# Side-chain changes in a minibinder against a SEC-C motif-containing protein

The starting design is an 80-residue minibinder that sets two helices against the SEC-C motif-containing protein of *Halanaerobium congolense*.

Target: MSSFPILFDEFLLNNPFMSIYPTKTKNIVIRGDYSFDIDPPECDHIIDEYKLKIVIYNDFPNKLPKVFEMENKIPRHNTIFHVNQDHSLCLGSTLNILKSLKKNPDLNSYAKNFLIPYLYDTSRLLEDKTRTRYHGELSHGNKGLIEEYKELFELDHKNQVLDTIYLLTLPYQLAKEIKCSCGCGRKLKDCDFKNTIKKYKKYAAESWYQKHLENIIKRGYRWEKINLIY

Starting design: PTEEEKRRRTQYINILKFRNLLELVQLFEERAKQNPAMREAMIAFIKNVIERVKQTDLGNEEARQQLLKDFREVLSSLEQ

The two are predicted to dock like this:
């Protein structure tokens, strides 16, 4: 299904120096000066501006936009800035962003929840690279991603994350008969954690979780340490 | 900045906001003709924006009339 224009109007109203550029594709390209003025509790007041290009795909919000910083203000080869190999910005885990967009599927909500926090923290790091991110460290590599999933899945231990993703790769009729990843010793169908599994199955397809699990494993995370005794 | 400078900046920003909305509806115009739900939603949206263009302090009557003309052209195209 094609995106509706109402998904973009609030963003354009809030960011008048960002404008639509013509393309030869069905993608929407919005480019311009993106400014913010953020004064959070107990951290720096930062006023800053970035020249951005936002590429929005025809099936937004089911496919996330790519955001590019256009003037090399953000170092591309320093991992603390979370710039992907294609030079797009890594604003967080794809699953967390998809979950948020399920509730609020517009570009303005995307920017408020993920783009502004990334840029604020980036501006802090540009002033002093020894600082930590005020909005928390973004998922970077398997270790950061696993910690984020522990929080999202409401698990007691990081060791349980890959088992949970594995259950998400399966049709529920199969997953329900497997030992629950929460460590209770019961089958998933007999544990309240089945509700978490059902919830997250709504955010992405089983094949997405399978590819995601494969990528985590290819990057060297050791599954056997996660699936201890339970 | 003076009060007059603040007012002129606000007026200019208001014009930019409406120009950005115009680009948005123009981008979707042809898709809306092929999608009845989008067509209905866009017609309602454009009618609302036209009323806002009439009522907002733009400080430039030529800009207002051009915006109204351009929004009305898209509206007319969709109502055919």
């Amino acid at each position: 299904m094609s995106s509706f224009p109402i998904l973009f109007d609030e963003f354009l109203l809030n960011n008048p120096f960002m404008s639509i550029y013509p393309t030869k594709t069905k993608n929407i390209v919005i480019r311009g000066d993106y400014s913010f003025d953020i004064d959070p509790p107990e951290c720096d007041h930062i006023i800053d501006e970035y020249k951005l290009k936002i590429v929005i795909y025809n099936d937004f919000p089911n496919k996330l936009p790519k955001v590019f910083e256009m003037e090399n203000k953000i170092p591309r080869h320093n991992t603390i800035f979370h710039v992907n190999q294609d030079h797009s910005l890594c604003l967080g885990s794809t699953l967390n962003i998809l979950k948020s967009l399920k509730k609020n599927p517009d570009l303005n909500s995307y920017a408020k929840n993920f783009l502004i926090p990334y840029l604020y923290d980036t501006s802090r790091l540009l002033e002093d690279k020894t600082r930590t991110r005020y909005h928390g460290e973004l998922s970077h590599g398997n270790k950061g991603l696993i910690e984020e999933y522990k929080e999202l899945f409401e698990l007691d231990h990081k060791n349980q994350v890959l088992d949970t993703i594995y259950l998400l790769t399966l049709p529920y009729q199969l997953a329900k008969e497997i030992k629950c990843s929460c460590g209770c010793g019961r089958k998933l169908k007999d544990c309240d954690f089945k509700n978490t599994i059902k919830k997250y199955k709504k955010y992405a397809a089983e094949s997405w979780y399978q590819k995601h699990l494969e990528n985590i494993i290819k990057r060297g995370y050791r599954w056997e340490k996660i699936n201890l005794i339970y | 900045p003076t009060e007059e400078e603040k007012r002129r900046r606000t007026q200019y920003i208001n014009i930019l906001k409406f120009r950005n909305l115009l680009e948005l509806v123009q981008l979707f115009e042809e898709r809306a003709k092929q999608n009845p739900a989008m067509r209905e939603a866009m017609i309602a949206f454009i009618k609302n924006v036209i009323e806002r263009v009439k009522q907002t302090d733009l400080g430039n009557e030529e800009a207002r009339q051009q915006l109204l003309k351009d929004f009305r052209e898209v509206l007319s195209s969709l109502e055919q």

Binder helix 1 supplies most of the interface, lying across a short target helix (P5 to L13) and the neighboring loops and strands. Binder helix 2 meets target F4, P5 and D9. This surface is largely nonpolar, with D9 contributing a negative charge. All structures and binding effects described here are computed, and none is measured experimentally.

## Step 1: L27I and R31Y

On helix 1, binder L27 touches target I28, while binder R31 hydrogen-bonds to target N58 and the K26 backbone. Checked in silico, the pair looks like a binding downgrade. I27 shifts to target I20, Y21 and P22, and Y31 finds no lasting partner. Losing arginine's hydrogen bonds may be costly, but the two effects cannot be separated. The starting design stays.

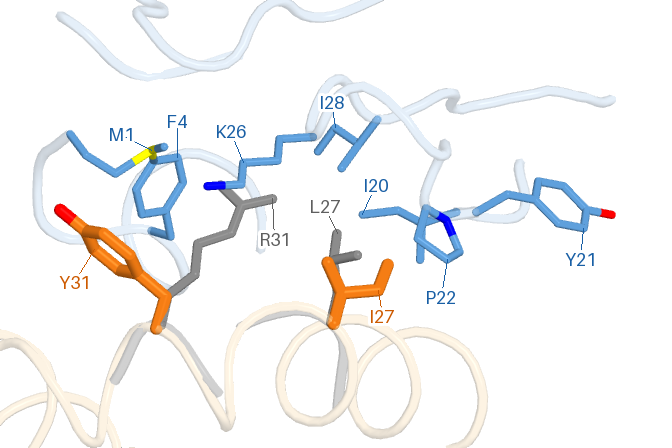
L27I and R31Y near target I20, Y21, P22, K26 and I28, with old side chains gray, new ones orange and target residues blue. The close-ups each come from a single predicted structure, whose polar contacts are dashed; the description keeps to bonds found in a majority of the models.

## Step 2: R52K

Binder R52, on helix 2, only grazes target L13. With lysine there, predicted binding deteriorates versus the best design so far. K52 keeps the positive charge but holds no consistent contact. Arginine's longer reach may help, although so faint a contact explains little. R52 is retained.

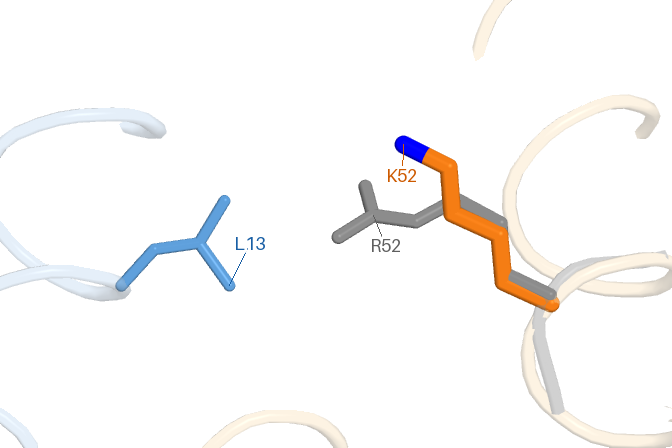
R52K beside target L13.

## Step 3: L16Q

Binder L16, on helix 1, rests against target F17. The L16Q variant's modelled grip on the target is looser than before. Q16 touches target P16 instead, while binder Y12 picks up F17 and binder N20 gains a hydrogen bond to target S19. A polar amide probably covers the aromatic ring less well than leucine, which stays.

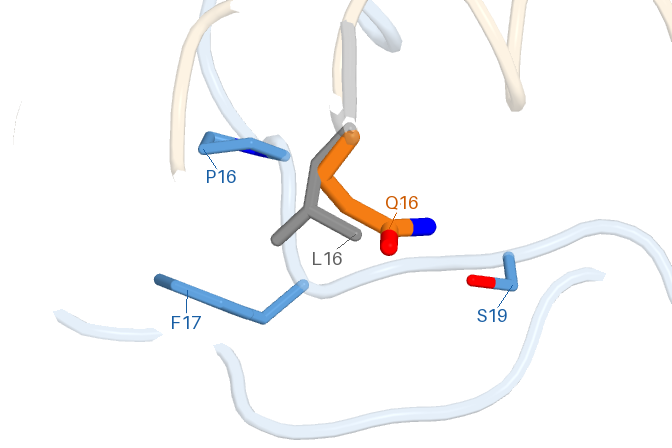
L16Q with target P16, F17 and S19.

## Step 4: L21I

Binder L21, on helix 1, lies against target D9 and L13. The prediction for L21I is a much worse binder. Isoleucine touches the same residues, so the contacts do not explain the drop. Its branching close to the backbone may suit the helix or the local fit less well. The mutation is discarded.

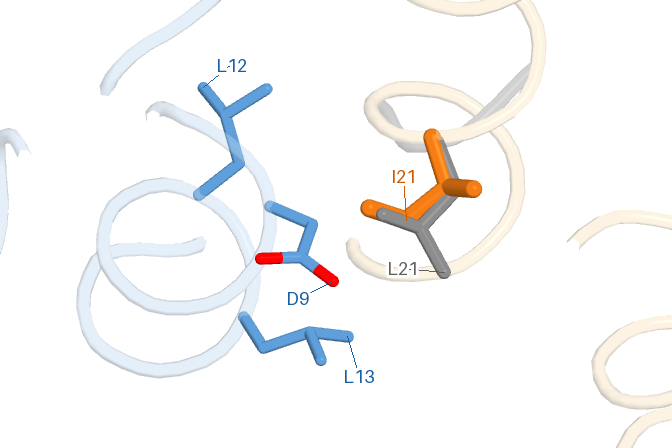
L21I with target D9, L12 and L13.

## Step 5: K17Y

Binder K17, on helix 1, contacts target L13 and P16. Against the best design so far, the K17Y variant wins on predicted affinity. Y17 hydrogen-bonds to target D9 and leans on L12 and L13. Tyrosine plausibly suits this spot because its ring covers the leucines while its hydroxyl reaches the carboxylate.

Nearby, binder R52 forms a salt bridge with D9, and binder N20 gains contact with target L12 and a hydrogen bond to the target I20 backbone. Binder L21 loses target L13, and binder L24 loses D9 and L12. K17Y is carried forward.

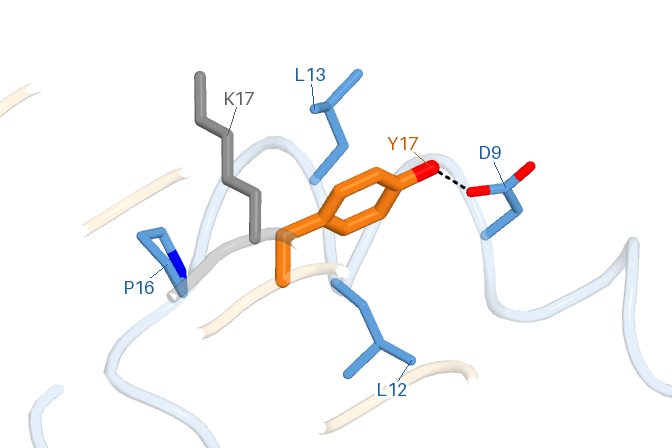
K17Y with target D9, L12, L13 and P16.

## Step 6: N20S and F28W

On helix 1, binder N20 touches target L12 and S19 and hydrogen-bonds to the backbone of M18 and I20. Binder F28 sits against target F4 and I28. Together, the mutations are predicted to be strongly unfavorable for binding.

S20 keeps the bond to I20 but loses the one to M18, and W28 keeps only F4. Binder L16 and R31 also lose target F17 and K26, respectively, despite some new contacts elsewhere. Serine may be too short to bridge both backbone sites, or tryptophan too bulky. Neither is kept.

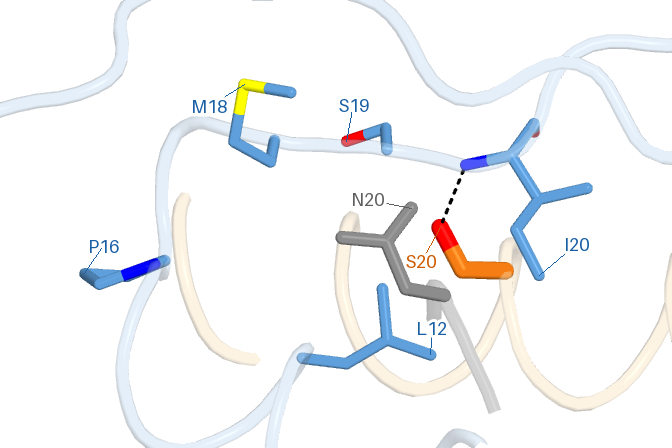
N20S with target L12, P16, M18, S19 and I20.

## Step 7: Y17M

Binder Y17 bonds to target D9 and covers L12 and L13. Tested computationally, Y17M looks like a major binding downgrade. The variant cannot be placed reliably on the target. Methionine is nonpolar but has neither ring nor hydroxyl, which suggests that hydrophobicity alone is insufficient here. Y17 stays.

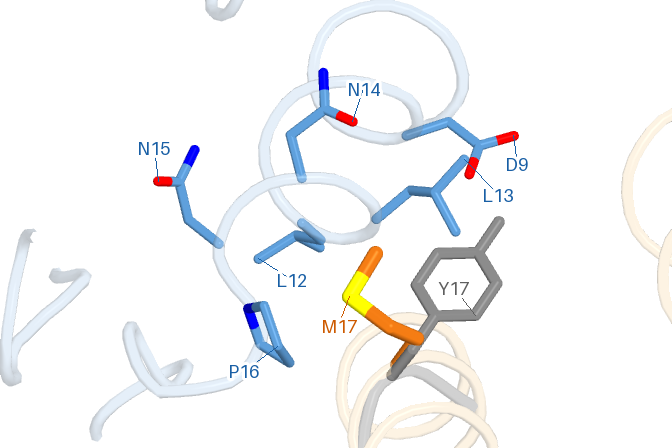
Y17M laid onto the earlier design's pose, near target D9, L12, L13 and P16.

## Step 8: Y12D

Binder Y12, on helix 1, just brushes target F17. With Y12D, computed binding deteriorates sharply versus the best design so far. No dependable binding arrangement emerges. A charge beside the phenylalanine, or aspartate's poor helix propensity, could contribute, but the small original contact does not account for so large an effect. Y12 is retained.

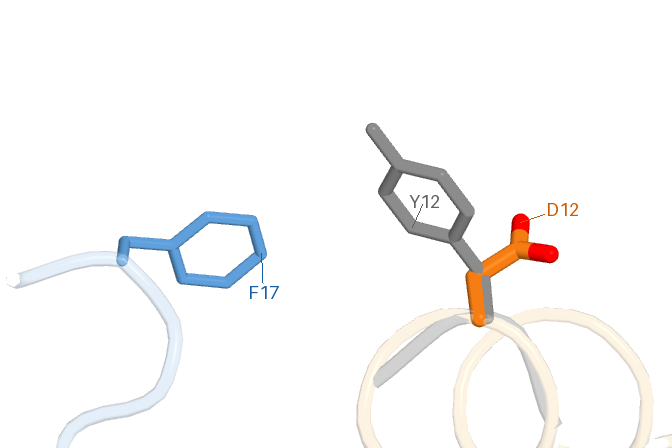
Y12D laid onto the earlier design's pose, beside target F17.

## Step 9: L24A and M38F

Binder L24, on helix 1, nestles against target P5 and F8, and binder M38, on helix 2, touches target F4. The double variant's expected grip is far looser than before. Its position on the target is uncertain. Alanine could leave a cavity and phenylalanine could crowd F4, but this step isolates neither. Both are dropped.

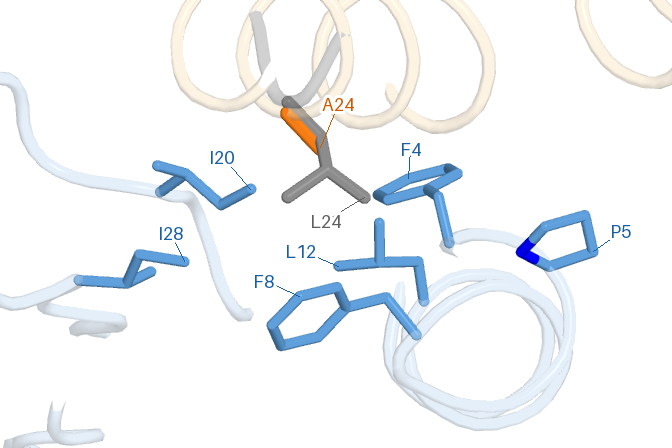
L24A with target F4, P5, F8, L12, I20 and I28.

## Step 10: E23M

Binder E23, on helix 1, lies against target I20. E23M gives a better binder in the prediction. M23 keeps I20 and also reaches target P22. The likely benefit comes from replacing a charge with a flexible, hydrophobic side chain beside two nonpolar residues. E23M joins K17Y in the best design so far.

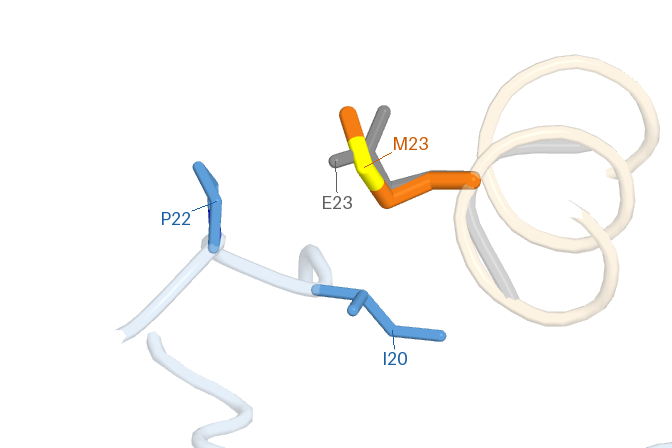
E23M with target I20 and P22.

## Step 11: L24K

Binder L24 now contacts target P5, F8 and I20. Against the best design so far, the L24K variant loses heavily on predicted affinity. Modelling yields no trustworthy complex. Burying a charge among these nonpolar residues is probably costly, and leucine stays.

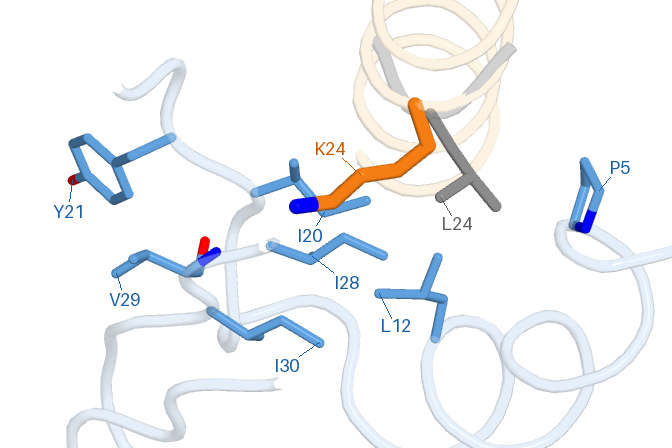
L24K laid onto the earlier design's pose, near target P5, L12, I20 and I28.

## Step 12: F28Y

Binder F28 rests against target F4 and I28. F28Y is predicted to be roughly neutral for binding. Y28 keeps both contacts, suggesting that the ring does the work and the hydroxyl is simply tolerated. F28 is retained.

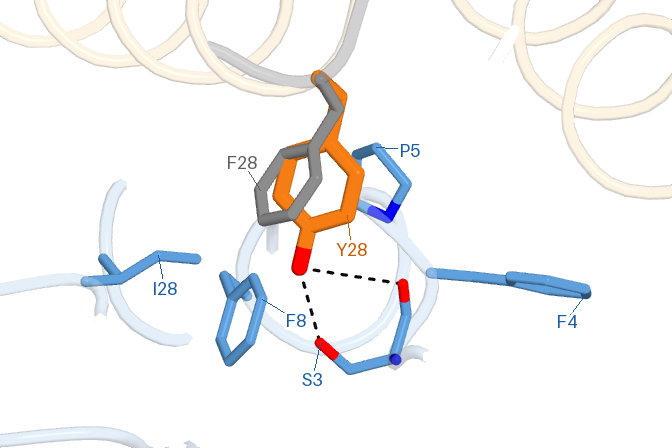
F28Y with target S3, F4, P5, F8 and I28.

## Step 13: I13K and F45Y

Binder I13, on helix 1, touches target P16 and F17, while binder F45, on helix 2, covers target P5, I6 and D9. Checked in silico, the pair looks like a binding upgrade.

K13 preserves both contacts, presumably through its hydrocarbon stem. Y45 keeps the old contacts, adds target F4 and hydrogen-bonds to D9. Binder Y12, L16 and Y17 gain contact with target F17, P16 and D9, respectively, while binder R31 releases target K26. The new bond to D9 is a plausible cause, although neither mutation is tested alone. Both are carried forward.

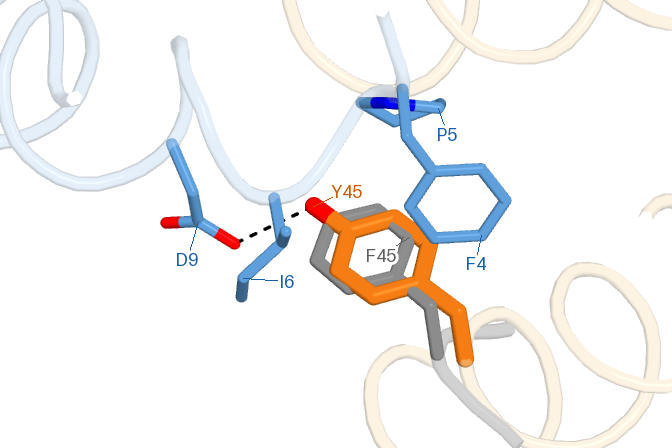
F45Y with target F4, P5, I6 and D9.

## Step 14: L24Q

Binder L24 still sits against target P5, F8 and I20. With L24Q, modelled binding deteriorates greatly versus the best design so far. The variant has no well-defined placement. Glutamine is uncharged, so this result and those with lysine and alanine together suggest a need for nonpolar bulk. L24 stays.

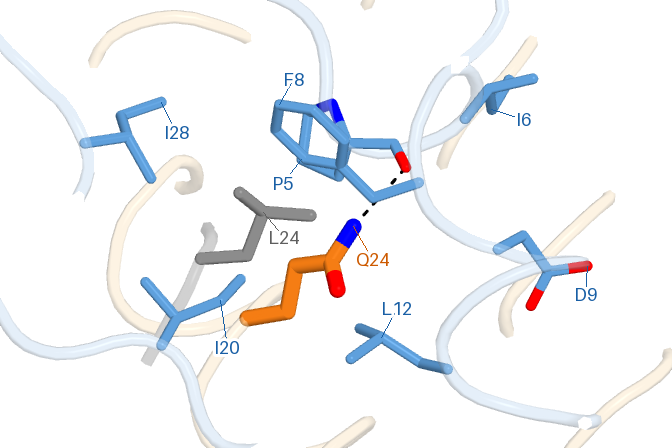
L24Q with target P5, F8, D9, L12, I20 and I28.

## Step 15: N20M and L21R

Binder N20 touches target L12 and bonds to the backbone of M18 and I20, while binder L21 contacts target D9. The variant's predicted grip is much looser than before. How it would dock is unresolved. Methionine cannot reproduce asparagine's hydrogen bonds, and arginine may fit poorly despite the nearby acid. Either could be responsible, and neither is kept.

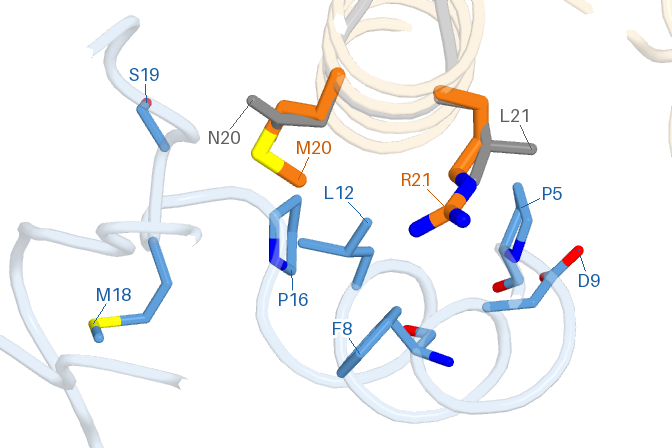
N20M and L21R laid onto the earlier design's pose, near target D9, L12, P16 and M18.

## Step 16: K13N and Y45H

Binder K13 touches target P16 and F17. Binder Y45 spans target F4, P5, I6 and D9 and hydrogen-bonds to D9. The computed result for this pair is a far worse binder.

N13 retains only P16, and H45 retains I6 and D9 without the hydrogen bond. Binder R31 regains its bond to the target K26 backbone, but binder M23 loses target P22 and binder F28 loses target F4 and F8. Both replacements are shorter and may cover the surface less well, though their individual effects are unknown. Both are discarded.

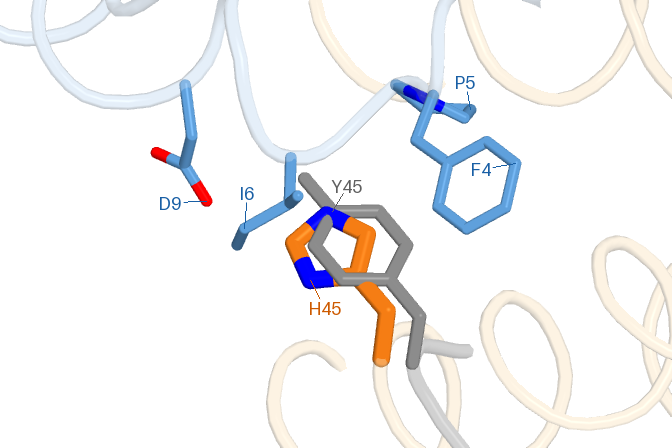
Y45H with target F4, P5, I6 and D9.

## The final design

The best design overall comes from step 13 and carries I13K, K17Y, E23M and F45Y. It is predicted to bind far better than the starting design, with a confidently modelled interface.

Final sequence: PTEEEKRRRTQYKNILYFRNLLMLVQLFEERAKQNPAMREAMIAYIKNVIERVKQTDLGNEEARQQLLKDFREVLSSLEQ

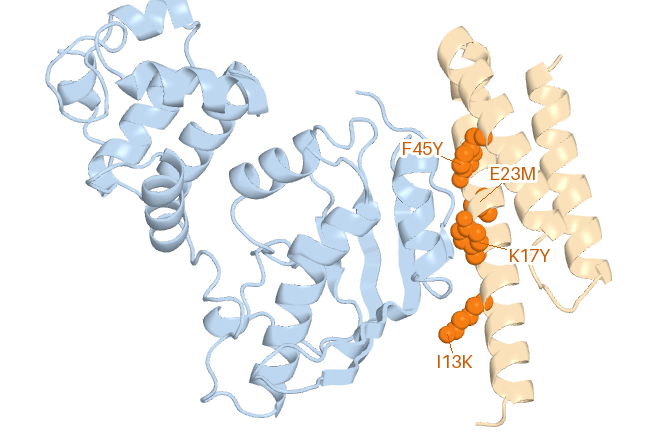
The final complex, with the target pale blue, the binder pale orange and side chains that differ from the start as orange spheres.

## What this target wants from a binder

The predictions favor broad nonpolar coverage with well-placed polar partners for target D9. Binder Y17 and Y45 each provide a ring and a hydrogen bond to that aspartate, and R52 adds a salt bridge. Of the two tyrosines, only Y17 is supported by single mutations.

For nonpolar coverage, the predictions favor leucine at binder position 24 against target P5, F8 and I20, methionine at 23 over target I20 and P22, and phenylalanine or tyrosine at 28 against target F4 and I28. Binder Y12 and L16 cover the target P16–F17 loop, where lysine is accommodated at binder position 13. Leucine is preferred to isoleucine at 21. Binder N20, which bonds to the target backbone, and R31, which bonds to target N58, appear worth keeping, although both are changed only in pairs.

The substitutions to avoid, on these predictions, are polar or charged residues at binder position 24, glutamine at 16, aspartate at 12, methionine at 17 and lysine at 52.